Interviewer: The target is the probable transcription termination protein NusA, from Archaea: MVKIGNDELKCIASFEELTGAAVEDCMLEENSFTFLVRKGDLGKAIGKGGQTIQRVRQQFGKNIRVVENAEEIEKFAANLFAPVNVFEVKVQEKDGKKHVTVVVNEKDRGPAIGRDGEKVKMARAMLERRFGAELKLASRSER

The starting minibinder is: MSEEEEEEAEFLEEIIELIEEFIEEEKLSPEMEEEMKREIRRYREEGGDPDAIYWAYQIVLFMLQ

In silico complex, binder last:
């Protein structure tokens, strides 16, 4: 059973009212709110000159992460780690469950994990909610 | 400071430079420009939240495409 809290519903409604972008999911974390917007709506969320997303940030008093939704699991997984460069996304299916490995360069592992693991935790939760898939972060040491 | 924290700090300084270069192009609203400059100052002087820098860079990348 999926439970969406009252706070999430209010935040989604406020975000959609401010931006005109369709929100398909959100996560409310201690320092940051993450909004999953419909594919093609990222421009509405940002607005001319960044004006719209600035109002969102002022309204919530939090850092705002915007993730653009995608139909393909590989693109969605890469979008979760933006702006960190993703080298490759591997998808394997085991016992009816997809296992997604996001590969970044070794130097980008820290940014992909984020302070206190917050970025990778957000990415793992969002991927599970959207695709029912497990996430693993890997790095490569080669050129 | 851990290896991962050092790697993130290096990454953040790189994207801050890119954000600052973009600000010089005067394509941002005045309010947004001031917000980005404030968050960069906070990061460098007060140990500000990395997520504010990522937020700014996401906007820059969108506008460059």
């Amino acid at each position: 059973m999926v439970k969406i809290g009252n706070d999430e519903l209010k935040c989604i409604a406020s975000f959609e009212e401010l931006t005109g972008a369709a929100v398909e999911d959100c996560m409310l974390e201690e320092n940051s709110f993450t909004f999953l917007v419909r594919k093609g709506d990222l421009g509405k969320a940002i607005g001319k000159g960044g004006q719209t997303i600035q109002r969102v940030r002022q309204q919530f008093g939090k850092n705002i992460r915007v993730v653009e939704n995608a139909e393909e699991i590989e693109k969605f997984a890469a979008n979760l780690f933006a702006p960190v460069n993703v080298f490759e996304v591997k998808v394997q299916e085991k016992d009816g469950k997809k296992h997604v490995t996001v590969v970044v360069n070794e130097k980008d592992r820290g940014p992909a994990i984020g302070r206190d693991g917050e970025k990778v935790k957000m990415a793992r939760a969002m991927l599970e909610r959207r695709f029912g898939a497990e996430l693993k972060l890997a790095s490569r040491s080669e050129r | 400071m851990s290896e991962e924290e050092e790697e993130e700090a290096e990454f953040l300084e790189e994207i801050i430079e890119l954000i600052e270069e973009f600000i010089e192009e005067e394509k941002l609203s005045p309010e947004m420009e001031e917000e980005m400059k404030r968050e960069i100052r906070r990061y460098r002087e007060e140990g500000g939240d990395p997520d504010a820098i990522y937020w700014a860079y996401q906007i820059v990348l969108f506008m460059l495409q």

Designer: All structures and binding effects here are computed predictions rather than laboratory measurements.

Interviewer: Gain, loss or no change from proline 50 to leucine, aspartate 51 to alanine and tryptophan 55 to phenylalanine in the binder?

Designer: A predicted loss against the starting design, our reference. Alanine cannot keep Asp51's hydrogen bond to target Ser32 or its salt bridge to Arg65. Pro50 only grazes target Arg115, while Trp55 lies against Ile53, Gln54, Arg57 and Ile64. The variant has no reliable placement, and no single change can be blamed.

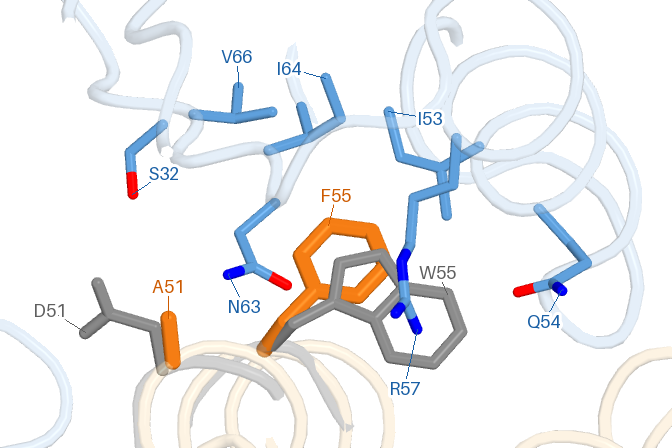
Tryptophan 55 to phenylalanine and aspartate 51 to alanine near target Ser32, Ile53 and Asn63, with old side chains gray, new ones orange and target residues blue. Only one of the repeated predictions is pictured each time, with dashes for its possible hydrogen bonds; the text counts only contacts that most of the models share.

Interviewer: How do glutamate 8 to arginine, glutamate 35 to methionine and tyrosine 54 to alanine alter recognition?

Designer: Predicted recognition worsens. In the reference, Glu8 touches target Pro111, Glu35 pairs with Arg57, and Tyr54 rests on Pro83. The variant reverses one charge, removes another and drops a ring, leaving its position uncertain.

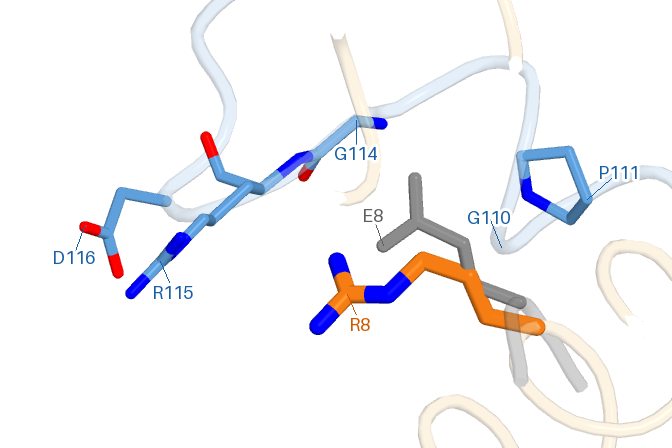
Glutamate 8 to arginine, near target Pro111 and Arg115.

Interviewer: Do glutamate 4 to aspartate, methionine 32 to phenylalanine and glutamate 35 to methionine compromise binding?

Designer: Yes, the prediction is worse. Glu4 normally meets target Gly110, and Met32 meets Gly50 and Gln54. A rigid ring may fit poorly there, and Glu35's salt bridge is again forfeited, but without a dependable model these remain guesses.

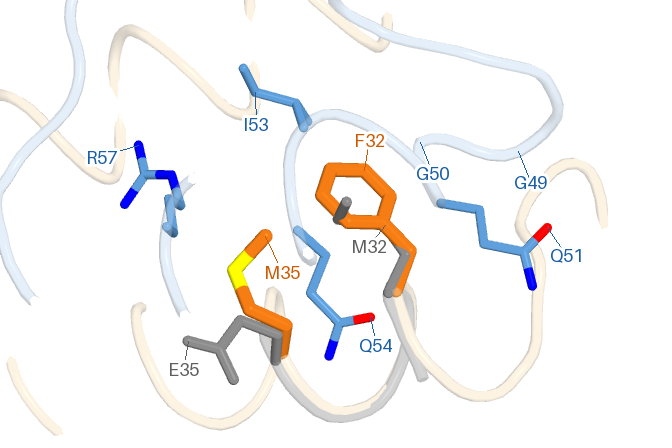
Methionine 32 to phenylalanine and glutamate 35 to methionine, near target Gly50, Gln54 and Arg57.

Interviewer: Gain or loss from lysine 27 to arginine?

Designer: Essentially no predicted change, so the reference stays. Both positive side chains in this binder loop merely brush target Gly49.

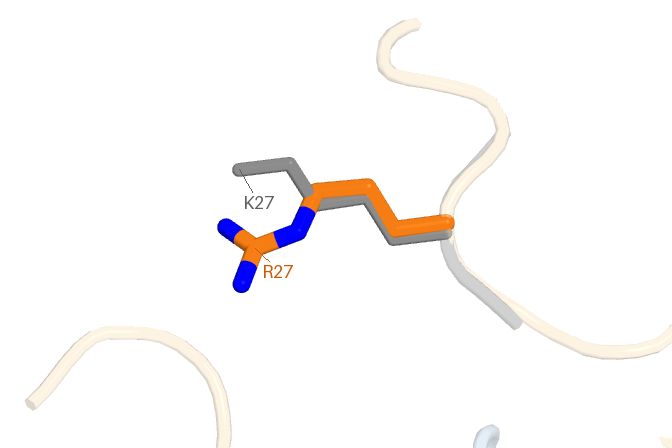
Lysine 27 to arginine, with no target residue close enough to draw.

Interviewer: How does tryptophan 55 to phenylalanine alone alter recognition?

Designer: Predicted recognition improves greatly, and this becomes the reference. The smaller ring on the third helix keeps its contacts with target Ile53, Gln54, Arg57 and Ile64. Binder Gln58 gains a hydrogen bond to target Ile64's backbone, and binder Phe11 reaches target Pro83, although hydrogen bonds to target Gly49 and Ser32 disappear. Less bulk may let the helix settle better.

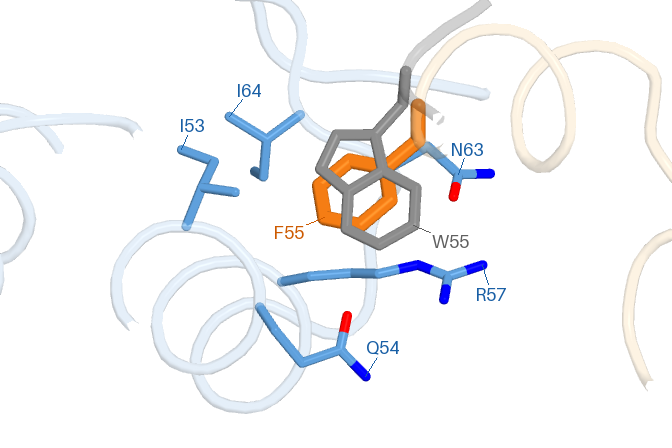
Tryptophan 55 to phenylalanine, beside target Ile53, Gln54, Arg57 and Ile64.

Interviewer: Does glutamate 35 to phenylalanine compromise binding?

Designer: No, it roughly matches the reference in the prediction and isn't kept. The ring lies against target Arg57 in place of a salt bridge. Binder Glu39 also loses its bridge to Arg57, while Glu8 gains one to target Arg115, so the trades may cancel.

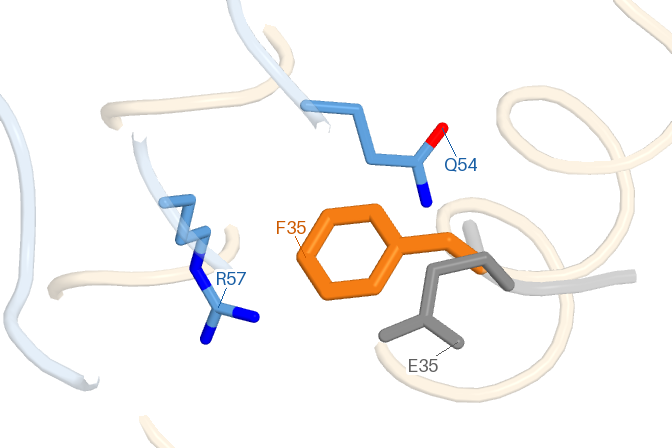
Glutamate 35 to phenylalanine, beside target Gln54 and Arg57.

Interviewer: Gain or loss from phenylalanine 11 to leucine, glutamate 39 to aspartate and isoleucine 59 to leucine?

Designer: A large predicted loss. Phe11, on the first helix, spans target Pro83, Val84 and Pro111, whereas leucine reaches only Pro111. Asp39 keeps the bridge to target Arg57, and Leu59 holds Ile53 while trading Gly50 for Ile46. Reduced hydrophobic coverage at 11 is plausible as a cause, but isn't isolated.

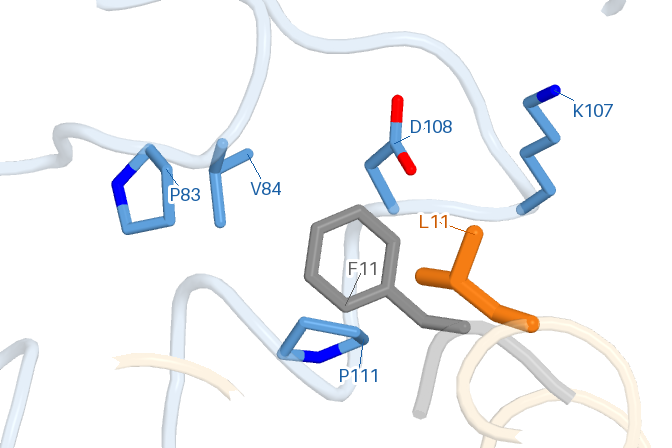
Phenylalanine 11 to leucine, near target Pro83, Val84 and Pro111.

Interviewer: How does phenylalanine 11 to lysine alter recognition?

Designer: It worsens in the model. Lysine forms a salt bridge with target Asp108 but gives up Pro83, Val84 and Pro111. That nonpolar patch seems to prefer a broad ring.

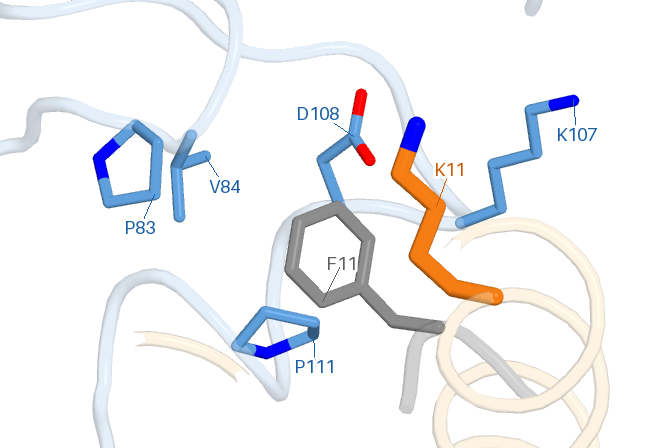
Phenylalanine 11 to lysine, near target Pro83, Val84, Asp108 and Pro111.

Interviewer: Does proline 50 to valine compromise binding?

Designer: Yes, severely, by prediction. Proline hardly touches target Arg115 and valine makes no lasting contact, so direct contacts explain little. Proline may shape the start of the third helix, since neighbouring Asp49 loses its hydrogen bond to target Asn63.

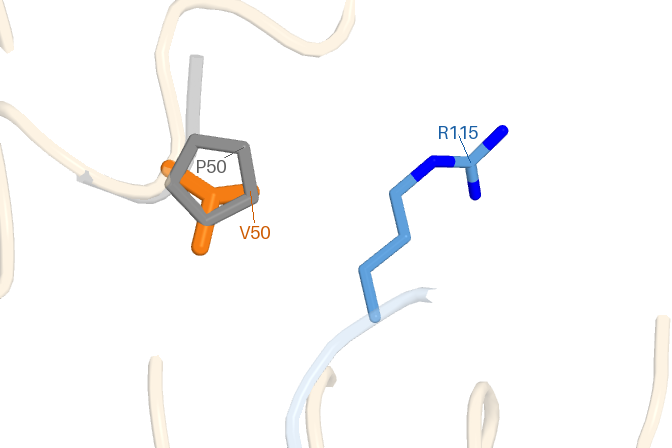
Proline 50 to valine, near target Arg115.

Interviewer: Gain or loss from glutamate 8 to glutamine?

Designer: A large predicted loss, with no trustworthy placement. Glu8 lies against target Pro111, and glutamine is similar in size but neutral. The negative charge may therefore matter, perhaps because target Arg115 is nearby.

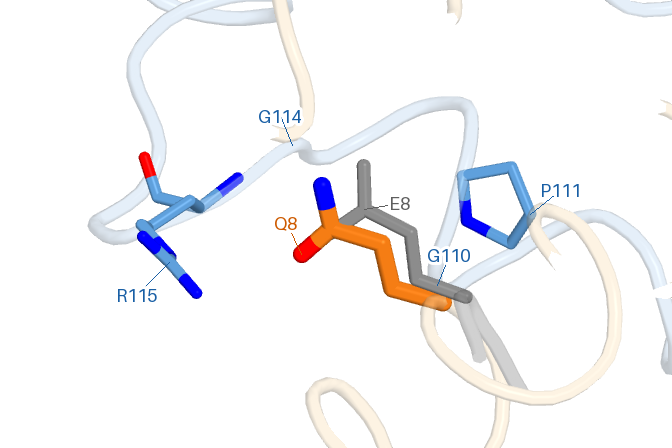
Glutamate 8 to glutamine, near target Pro111 and Arg115.

Interviewer: How does phenylalanine 55 to tyrosine alter recognition?

Designer: Predicted recognition improves, giving a new reference. The ring keeps target Ile53, Arg57 and Ile64, though it loses contact with Gln54. Binder Ser29 regains its backbone hydrogen bond to target Gly49, and binder Glu31's backbone bonds to target Gln54. A single ring with a hydroxyl may suit this partly polar site.

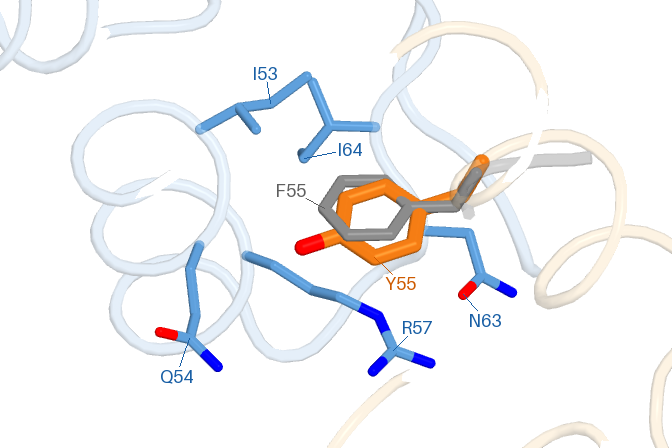
Phenylalanine 55 to tyrosine, beside target Ile53, Arg57 and Ile64.

Interviewer: Do glutamate 39 to tyrosine, aspartate 49 to threonine and glutamine 58 to asparagine compromise binding?

Designer: Yes, heavily, in the prediction, and the binder's position becomes unclear. Glu39 pairs with target Arg57, Asp49 with Asn63 and Arg115, and Gln58 hydrogen-bonds to the backbone of Ile64 and Val66. Both charges go, and the shorter asparagine may not reach that strand.

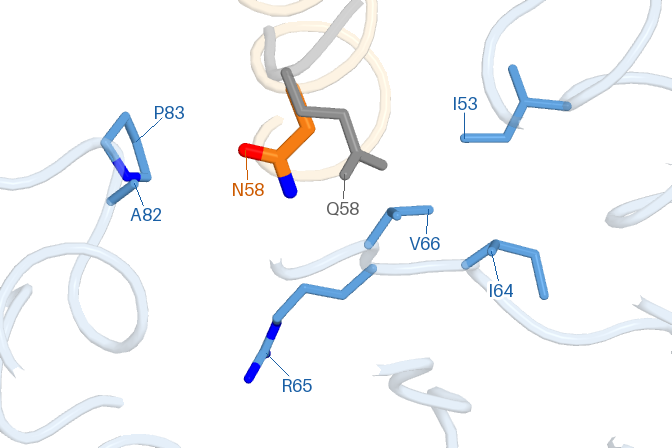
Glutamine 58 to asparagine, laid onto the earlier design's pose, near target Ile64 and Val66.

Interviewer: Gain or loss from glutamate 8 to methionine, glutamate 35 to aspartate and phenylalanine 62 to tyrosine?

Designer: A large predicted loss. Met8 adds target Gly114 to Pro111 but is uncharged. Asp35 keeps the bridge to target Arg57 but loses the hydrogen bond to Gln54. Tyr62 still meets target Leu42, Gly43 and Ile46, bringing a hydroxyl to a nonpolar surface. Any of these could contribute.

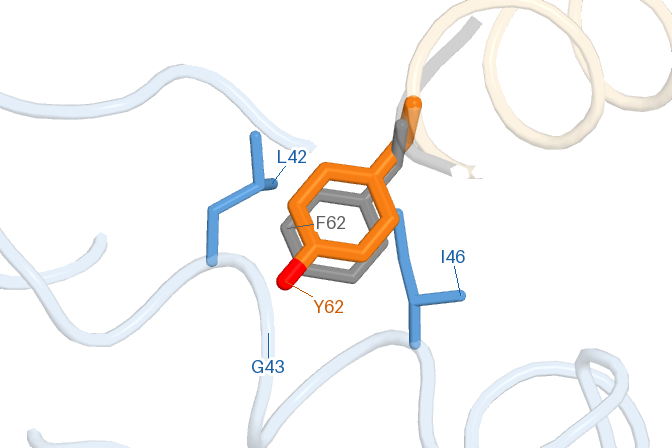
Phenylalanine 62 to tyrosine, beside target Leu42, Gly43 and Ile46.

Interviewer: How does serine 29 to proline alter recognition?

Designer: It worsens sharply in the model, which finds no convincing arrangement. Ser29 touches target Gln51 and bonds backbone to backbone with Gly49. Proline lacks an amide hydrogen and stiffens the loop, either of which could disrupt that pairing.

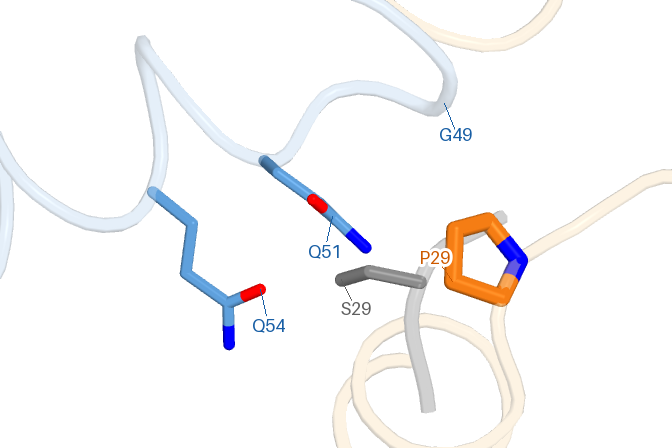
Serine 29 to proline, near target Gly49 and Gln51.

Interviewer: Does alanine 52 to tyrosine compromise binding?

Designer: Yes, the predicted loss is large. Alanine only skims target Arg57 and Asn63. Tyrosine presses against Arg57, while binder Glu35 loses its packing there and Asp49 loses its bridge to target Arg115. The ring probably crowds its neighbours.

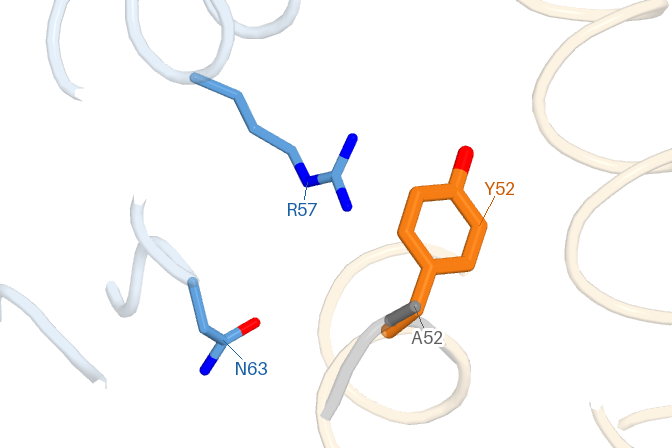
Alanine 52 to tyrosine, near target Arg57 and Asn63.

Interviewer: Gain or loss from glutamate 8 to methionine, glutamate 39 to aspartate and tyrosine 55 to phenylalanine?

Designer: A large predicted loss. Met8 shifts from target Pro111 to Gly114, while Asp39 and Phe55 keep the old contacts. Binder Gln58 loses its bond to target Ile64. Earlier single changes make both the lost charge at 8 and the lost hydroxyl at 55 suspects.

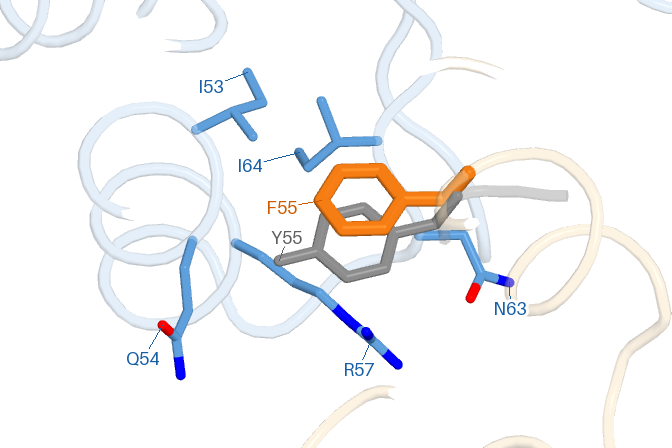
Tyrosine 55 to phenylalanine, beside target Ile53, Arg57 and Ile64.

Interviewer: How does glutamate 39 to tryptophan alter recognition?

Designer: Predicted recognition is much worse, with no credible placement. A bulky neutral ring replaces the salt bridge to target Arg57, so either charge or size could be responsible.

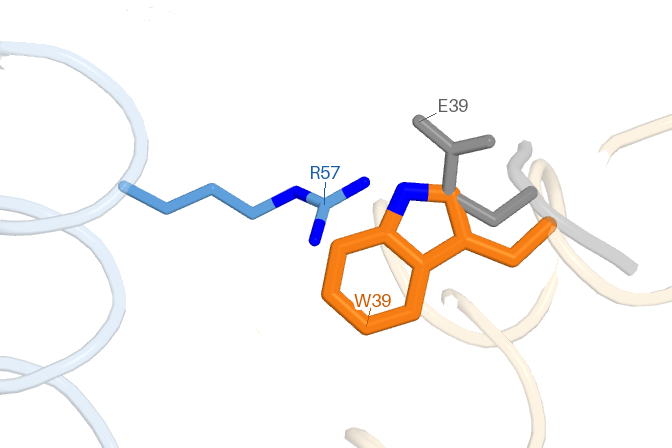
Glutamate 39 to tryptophan, near target Arg57.

Interviewer: Do glutamate 14 to arginine, methionine 32 to valine and glutamate 39 to aspartate compromise binding?

Designer: No, they're a predicted improvement, and all are kept. Glu14 has no stable contact, whereas Arg14 pairs with target Asp108, despite positive Lys107 nearby. Val32 keeps target Gly50 and Gln54, and Asp39 keeps Arg57. Binder Glu8 also gains a bridge to target Arg115. The new charge pairs may help, but no change is isolated.

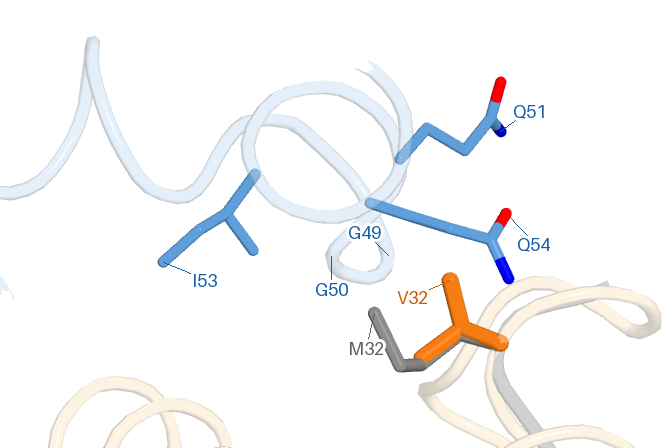
Methionine 32 to valine, beside target Gly50 and Gln54.

Interviewer: Which design is best overall?

Designer: That variant, carrying Arg14, Val32, Asp39 and Tyr55. It has a confidently modelled interface and is predicted to be far better than the start: MSEEEEEEAEFLERIIELIEEFIEEEKLSPEVEEEMKRDIRRYREEGGDPDAIYYAYQIVLFMLQ

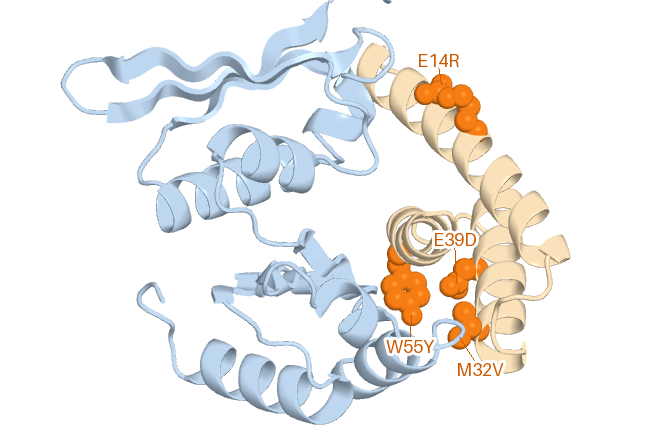
The final complex, target pale blue and binder pale orange, with side chains that differ from the start as orange spheres.

Interviewer: What does this target want from a binder?

Designer: The predictions favor a single aromatic ring at binder position 55, preferably tyrosine, against target Ile53, Arg57 and Ile64. They favor phenylalanine at 11 over target Pro83, Val84 and Pro111, and an acid at 8 near Arg115 and at 39 beside Arg57. Position 35 tolerates glutamate or phenylalanine.

On weaker evidence, they favor Gln58 reaching the target's strand, Phe62 over target Leu42 and Ile46, and Arg14 near target Asp108. They also favor keeping binder Ser29, Pro50 and Ala52, and avoiding proline at 29, large rings at 39 or 52, lysine at 11 and loss of the charge at 8.